# Fitting a minibinder to a DUF484 family protein

A phenylalanine projects from a helix of our target, a DUF484 family protein from Sphingomicrobium, amid nonpolar side chains bordered by charged ones. What should a 69-residue minibinder offer such a surface?

The target sequence: MAEVIRFEDRALKALRDRLGAAEVERDELLAFARGHAGATASIHEAVLSLMACDSVPDLFATIVHRWAELLLVDHCAIALKAGEDAYRIDRTGNHRLESAWVTRAMGWGRVQMRATNHGDPLFGKIAPAIRTEALIPFEAGDGRLSGLILLGQEDSLPLDGDHGQALLGFLGETLGAMLMRCTKNR

The starting binder: MMEFILEADEIMRAGLSLEEVIELFEELYEEFLEEYGPDLAEFFLQFLLRLIEKYRRKYGDDDDDDDDD

Computed backbone of the complex, before any changes:
Amino acid sequence: MAEVIRFEDRALKALRDRLGAAEVERDELLAFARGHAGATASIHEAVLSLMACDSVPDLFATIVHRWAELLLVDHCAIALKAGEDAYRIDRTGNHRLESAWVTRAMGWGRVQMRATNHGDPLFGKIAPAIRTEALIPFEAGDGRLSGLILLGQEDSLPLDGDHGQALLGFLGETLGAMLMRCTKNR
Amino acid sequence: MMEFILEADEIMRAGLSLEEVIELFEELYEEFLEEYGPDLAEFFLQFLLRLIEKYRRKYGDDDDDDDDD
């Protein structure tokens, strides 16, 4: 008796086969760039956590309360610009910032990953303890909300070059996309 | 890149069959691959496969679709 094969299973297998071929090419390139696979899975989980949100407050709460655990970092916060106002949002609440500090830290609008002896002042009281940081820009497409996702580690960690920056950039792009979705419906 | 994330989210929310979602994600993956290259596209495909798995659980998950009990 022939086994019934659903279209979904055949199509899913085809996509997995595409992934397998891509992974072979990628493994040849990535054997040189260690430590990459765990970070990928963690970033997927962070992205999924935002896609599950239905409001702007839920998006920010997810980042500041869940992402440290999901991304295996010591600190997560948001430096938000909303019009002329700016705030650091972290586990302890909202803390007023000068908008110019956020603008300076955003720089050219690219992901910044760096080792440091003192974290960016946007981290607030924990900045002196930061030894590795990532500043990840985000912007809602309507231009009303922008800023940085702030990731901090108290240990100096090896940094994954351009690939790591691109993957972290995906987090900022996802926040921007979800902000657009959540504000479009309001 | 934001546009690809928005499109994937829209596809997940459109009330489509699982077959339709998979076909649209394949097209989306191809576009991503062409624009961003294989390294990021592998990441994106893994992400789309996770979305498909969540959709399969949500869309097709009824009680007792086991045979013959």
């Amino acid at each position: 008796m022939a086994e019934v094969i659903r279209f979904e299973d055949r199509a899913l297998k085809a996509l997995r086969d595409r992934l397998g071929a891509a992974e072979v090419e990628r493994d040849e390139l990535l054997a040189f760039a260690r430590g990459h696979a765990g970070a990928t899975a963690s970033i997927h989980e962070a992205v999924l956590s935002l896609m599950a949100c239905d409001s702007v407050p839920d998006l920010f709460a997810t980042i500041v309360h869940r992402w440290a655990e999901l991304l295996l970092v010591d600190h997560c916060a948001i430096a938000l610009k909303a019009g002329e106002d700016a705030y650091r949002i972290d586990r302890t609440g909202n803390h007023r910032l000068e908008s110019a500090w956020v603008t300076r830290a955003m720089g050219w609008g690219r992901v910044q990953m760096r080792a440091t002896n003192h974290g960016d002042p946007l981290f607030g009281k924990i900045a002196p303890a930061i030894r590795t940081e990532a500043l990840i820009p985000f912007e809602a497409g309507d231009g009303r909300l922008s800023g940085l996702i702030l990731l901090g580690q108290e240990d100096s960690l090896p940094l994954d070059g351009d690939h790591g920056q691109a993957l972290l950039g995906f987090l900022g792009e996802t926040l921007g996309a979800m902000l657009m979705r959540c504000t479009k419906n309001r | 890149m934001m546009e690809f994330i928005l499109e994937a989210d829209e596809i997940m929310r459109a009330g489509l069959s699982l077959e339709e979602v998979i076909e649209l994600f394949e097209e989306l993956y191809e576009e991503f691959l062409e624009e961003y290259g294989p390294d990021l596209a592998e990441f994106f495909l893994q992400f789309l496969l996770r979305l498909i798995e969540k959709y399969r659980r949500k869309y097709g998950d009824d009680d007792d679709d086991d045979d013959d009990d």

Every complex here is a computed model, and every binding outcome is a prediction rather than a measurement. Each trial mutates the parent sequence, meaning the best design so far, and is compared with it.

## The target's N-terminal stretch and binder helix 1

Begin with E19D/L45A. Binder E19, in helix 2, rests on target F7, while binder L45, in helix 3, lies against target R18 and L19. Is this variant predicted to bind worse than the parent sequence?

No, they are comparable, and the parent stays. D19 sits near the like charge of target E8, and A45 makes no lasting contact. The original packing seems to contribute little.

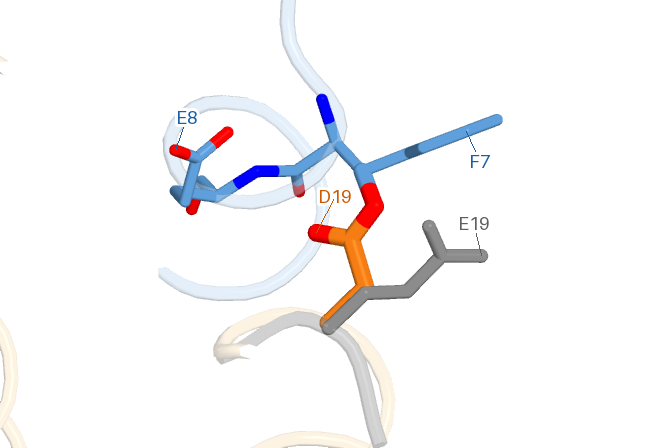
E19D beside target F7 and E8, with the old side chain gray, the new one orange and target residues blue. Dashes in these pictures mark polar contacts in a single prediction; some don't hold up in repeat predictions, and the text doesn't count them.

Binder D9, in helix 1, touches target M51 and M178 and forms a salt bridge with R181. Binder P38, in helix 3, has no regular partner. True or false: with D9Y/P38Q, predicted binding falls below the parent's.

True, far below. Y9 touches the same residues but cannot supply the salt bridge, and binder R13 loses its hydrogen bond to the target M51 backbone. Q38 only grazes target A22. The missing charge is a plausible cause, though the mutations are not separated.

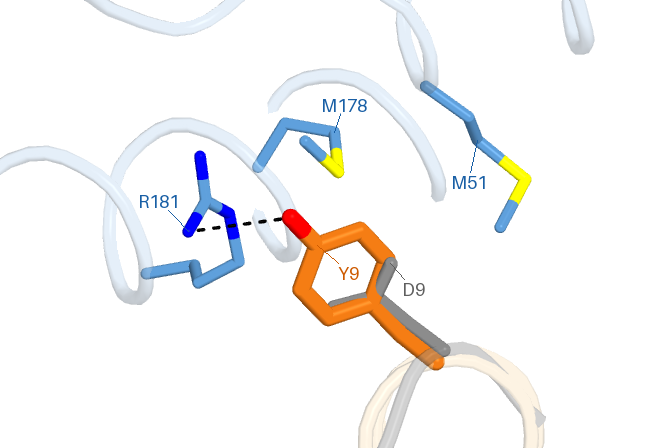
D9Y among target M51, M178 and R181.

In helix 1, binder M2 covers target G176 and A177 and makes a backbone hydrogen bond to E173. In helix 3, binder E42 touches target A22 and pairs with R26. Can you tell whether M2A/E42A improves or worsens modelled binding?

It worsens it greatly. The backbone bond survives, but the methionine's packing and the salt bridge vanish, and binder L6 leaves target M180. Alanine may be too small to keep helix 1 seated, although either mutation could contribute.

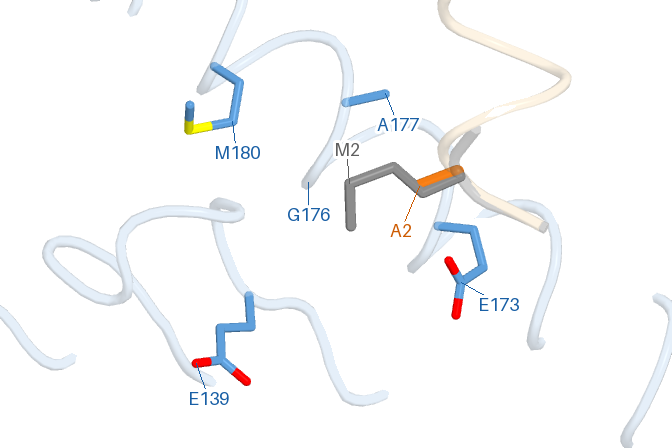
M2A with target E139, E173, G176, A177 and M180.

## Binder helix 3 and the surface around target F170

Binder F43 nestles among target T40, I43, H44, L167 and F170, with a backbone hydrogen bond to H44. Farther along helix 3, I52 touches target L12. What happens to predicted binding with F43Q/I52Y?

It becomes much weaker, and the binder cannot be placed reliably, so there are no new contacts to read. Polar glutamine probably replaces the enclosed ring poorly, but the bulkier tyrosine may also matter.

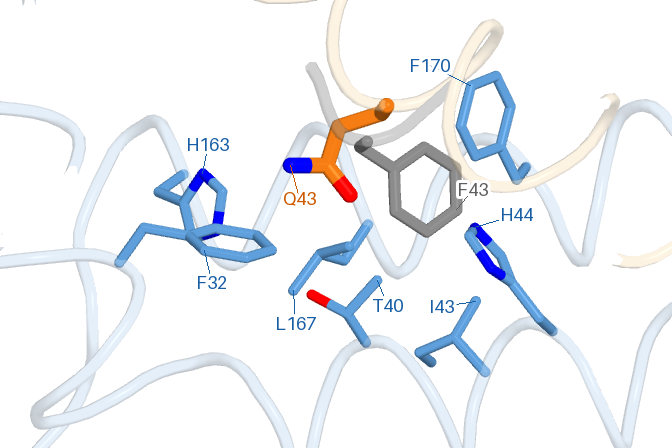
F43Q with target T40, I43, H44, L167 and F170 among the residues drawn.

L33P/F43N changes that same ring along with binder L33, a helix 2 residue with no stable target contact. Does it impair computed binding?

Yes, severely, and again no dependable pose emerges. Both polar replacements point to a need for nonpolar bulk at position 43, though proline could disrupt helix 2 by itself.

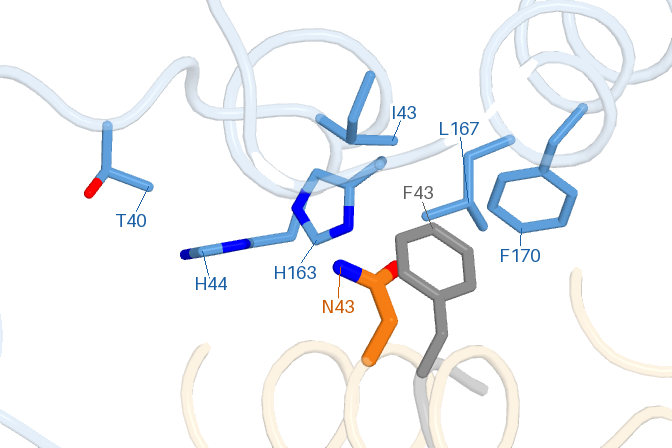
F43N with target T40, I43, H44, H163, L167 and F170.

Early in helix 3, binder D39 forms a salt bridge with target R26, and binder L40 touches target A166. Is complex formation predicted to be favoured or disfavoured by D39F/L40M?

Strongly favoured, and this becomes the parent sequence. F39 trades the salt bridge for packing against target H163 and L167, while M40 keeps A166 and reaches F170. Together they probably bury more nonpolar surface; neither can take the credit alone.

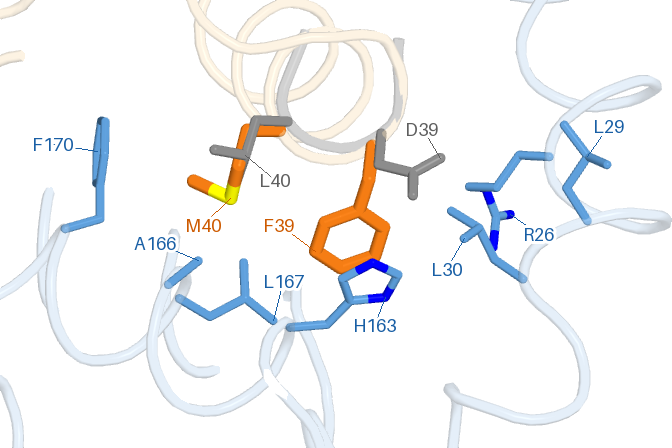
D39F and L40M with target R26, L29, L30, H163, A166, L167 and F170.

## Charged positions and their neighbours

In helix 2, binder E19 now touches target F7 and E8, while binder E26 meets target L15 and pairs with R18. Is the E19S/E26Q variant expected to bind worse than its parent?

No, about equally, so it is not kept. Both new residues retain the packing. The bridge to R18 goes, while binder Q46 gains a hydrogen bond to target E23 and binder E53 a salt bridge to target R16. These exchanges may cancel.

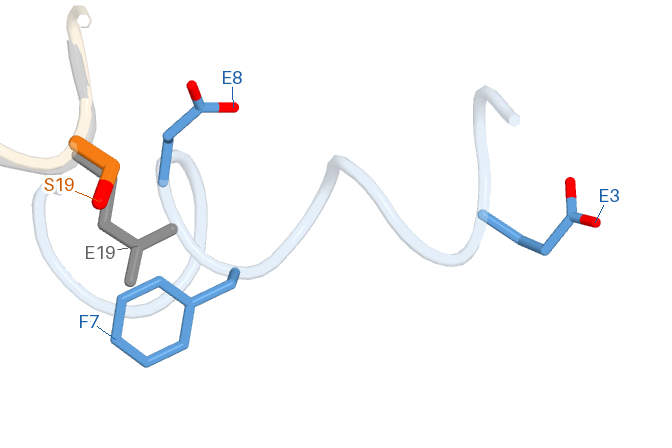
E19S near target E3, F7 and E8.

Binder D9 and E42 pair with target R181 and R26, respectively. True or false: with D9W/E42R, the modelled binder no longer holds the target as well as its parent.

True, by a wide margin. W9 still lies against target M51, M178 and R181, and R42 settles on target L19, but both salt bridges are gone. As with tyrosine, a ring at position 9 seems a poor substitute for aspartate, though the charge reversal at 42 may share the blame.

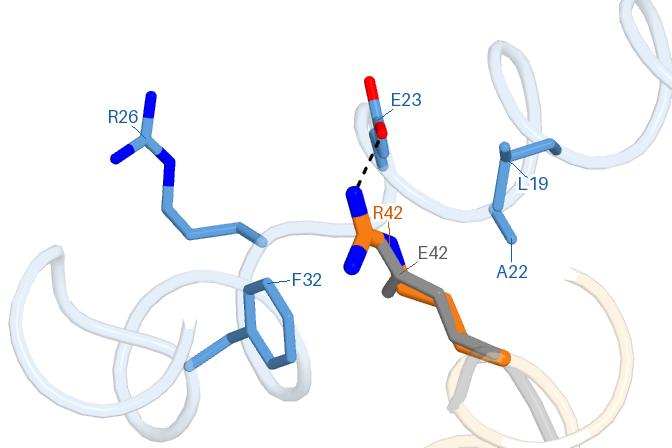
E42R with target L19, A22, E23, R26 and F32.

Binder E19 lies by target F7 and E8, and binder F44, in helix 3, leans on target F170. Would you expect E19L/F44M to improve or worsen binding?

The prediction is worse. Both replacements keep their partners, so the contacts do not explain it. Since position 19 tolerates other changes, the loss of ring-against-ring packing at 44 is a reasonable guess.

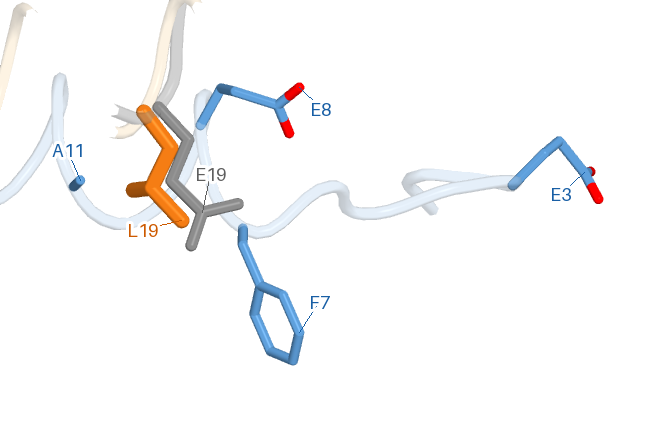
E19L beside target E3, F7, E8 and A11.

Binder E23, in helix 2, touches target F7, and binder E42 still pairs with target R26. What happens to computed binding if we go with E23G/E42Q?

It is roughly unchanged, and the parent stays. G23 lets go of the target, while Q42 meets target L19 and A22 and hydrogen-bonds to the A22 backbone. The bridge to R26 therefore looks replaceable, which turns suspicion toward M2A and D9W in the earlier pairs.

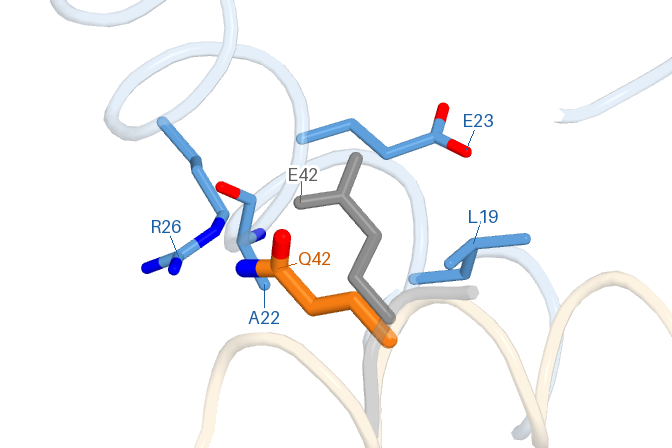
E42Q with target L19, A22, E23 and R26.

E19S/L45K alters binder E19, next to target F7 and E8, and binder L45, now against target L15 and L19. Does it impair predicted binding?

No, binding is predicted to stay about level, and the parent is retained. Neither new residue holds a contact, the binder shifts, and its E26 and E30 lose their bridges to target R18. The target's N-terminal stretch apparently provides little anchorage.

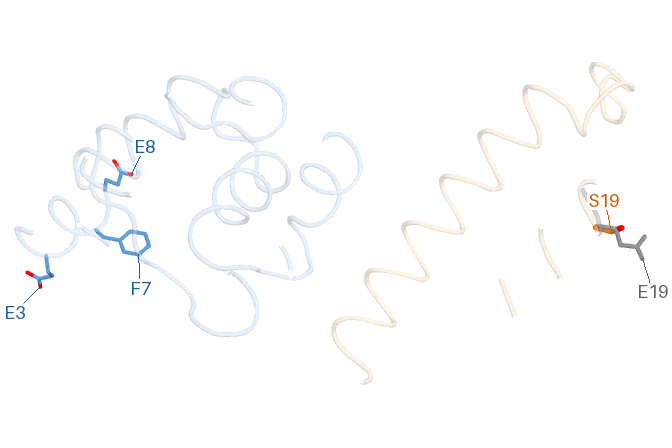
E19S with target E3, F7 and E8.

## Where the binder helices meet the target helices

Binder L6, in helix 1, rests on target A177 and M180, near the bridge between binder D9 and target R181. Does L6F/D9E favour or disfavour complex formation in the model?

It strongly disfavours it, leaving no trustworthy pose. Glutamate keeps the charge, so its extra length may spoil the geometry, or phenylalanine may crowd the neighbouring helix. This trial cannot say which.

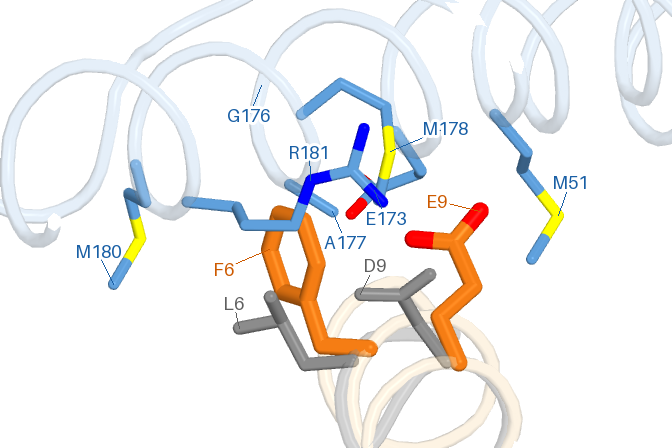
D9E and L6F laid onto the earlier design's pose, with target M51, E173, G176, A177, M178, M180 and R181.

In helix 3, binder F47 contacts target H44, V47, L48 and M51, while binder K54 has no steady partner. Is F47L/K54I predicted to bind worse than the parent sequence?

No, better, and both mutations are carried forward. L47 keeps target H44, V47 and L48 and exchanges M51 for F170, while I54 just brushes L48. Binder F32 also reaches target F170. The smaller leucine may let the helices settle together, although its effect is not isolated.

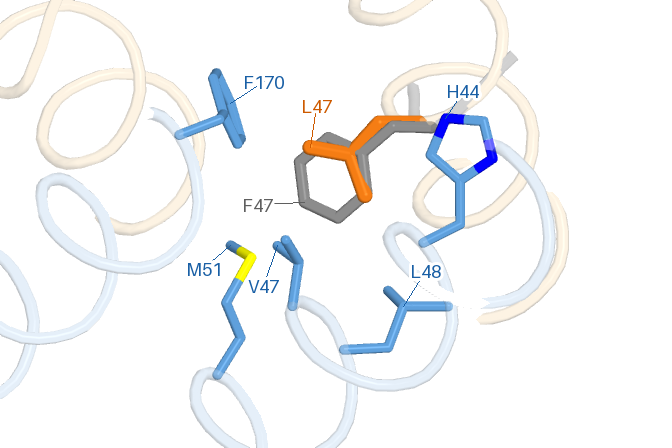
F47L among target H44, V47, L48, M51 and F170.

Binder F32, in helix 2, now touches target F170, and binder M40 spans target A166, L167 and F170. True or false: F32W/M40L lowers predicted binding relative to this parent.

True, and sharply. W32 still meets F170, but L40 scarcely reaches A166. Branched leucine seems to lack methionine's flexible reach, consistent with its narrower contact in the starting design. The larger tryptophan could also interfere.

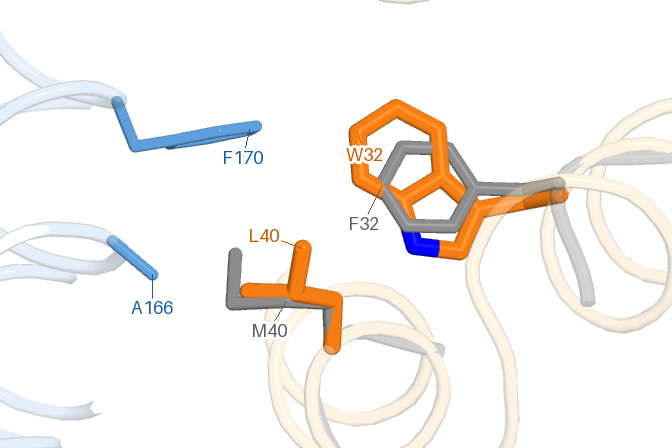
M40L and F32W by target A166 and F170, with the old binder laid onto the new pose.

Binder L6 touches target A177 and M180, while binder E26 now has no persistent contact. Can you tell whether L6Q/E26Q improves or worsens predicted binding?

Neither; it looks neutral, and the parent stands. Q6 keeps A177 but loses M180, and Q26 touches target L15. Position 6 apparently accepts a polar side chain of moderate size.

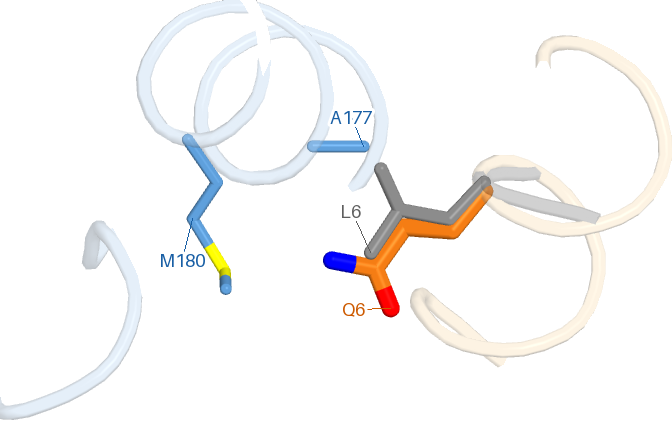
L6Q beside target A177 and M180.

## The whole interface

The best design carries D39F/L40M/F47L/K54I. Its interface is modelled with confidence, and it is predicted to bind far better than the start.

Its sequence: MMEFILEADEIMRAGLSLEEVIELFEELYEEFLEEYGPFMAEFFLQLLLRLIEIYRRKYGDDDDDDDDD

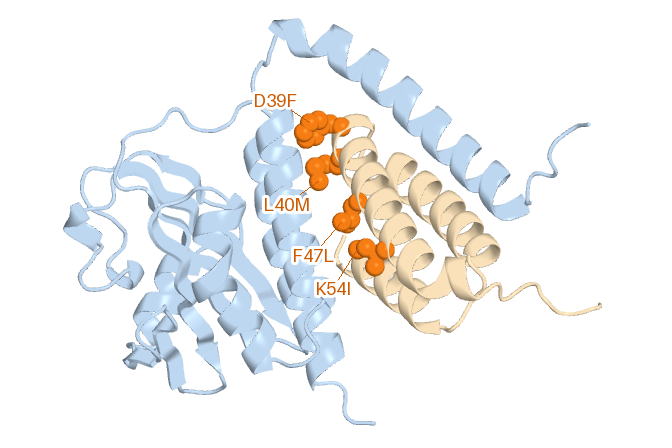
The final complex, with the target pale blue, the binder pale orange and side chains that differ from the start as orange spheres.

So what does this target want? The predictions favour a nonpolar face on binder helix 3 that covers target F170 and its neighbours: phenylalanines at 39, 43 and 44, flexible methionine at 40, and leucine at 47 accompanied by isoleucine at 54. On helix 1, they favour methionine at 2 against target G176 and A177, and aspartate at 9 facing target R181. Because the mutations come in pairs, each individual preference is an inference.

The same predictions argue against polar residues at binder position 43, alanine at 2, a return to leucine at 40, larger side chains at 6, 9 or 32, and proline within helix 2. They offer little reward for tuning contacts with the target's N-terminal stretch, which lies outside the final modelled interface.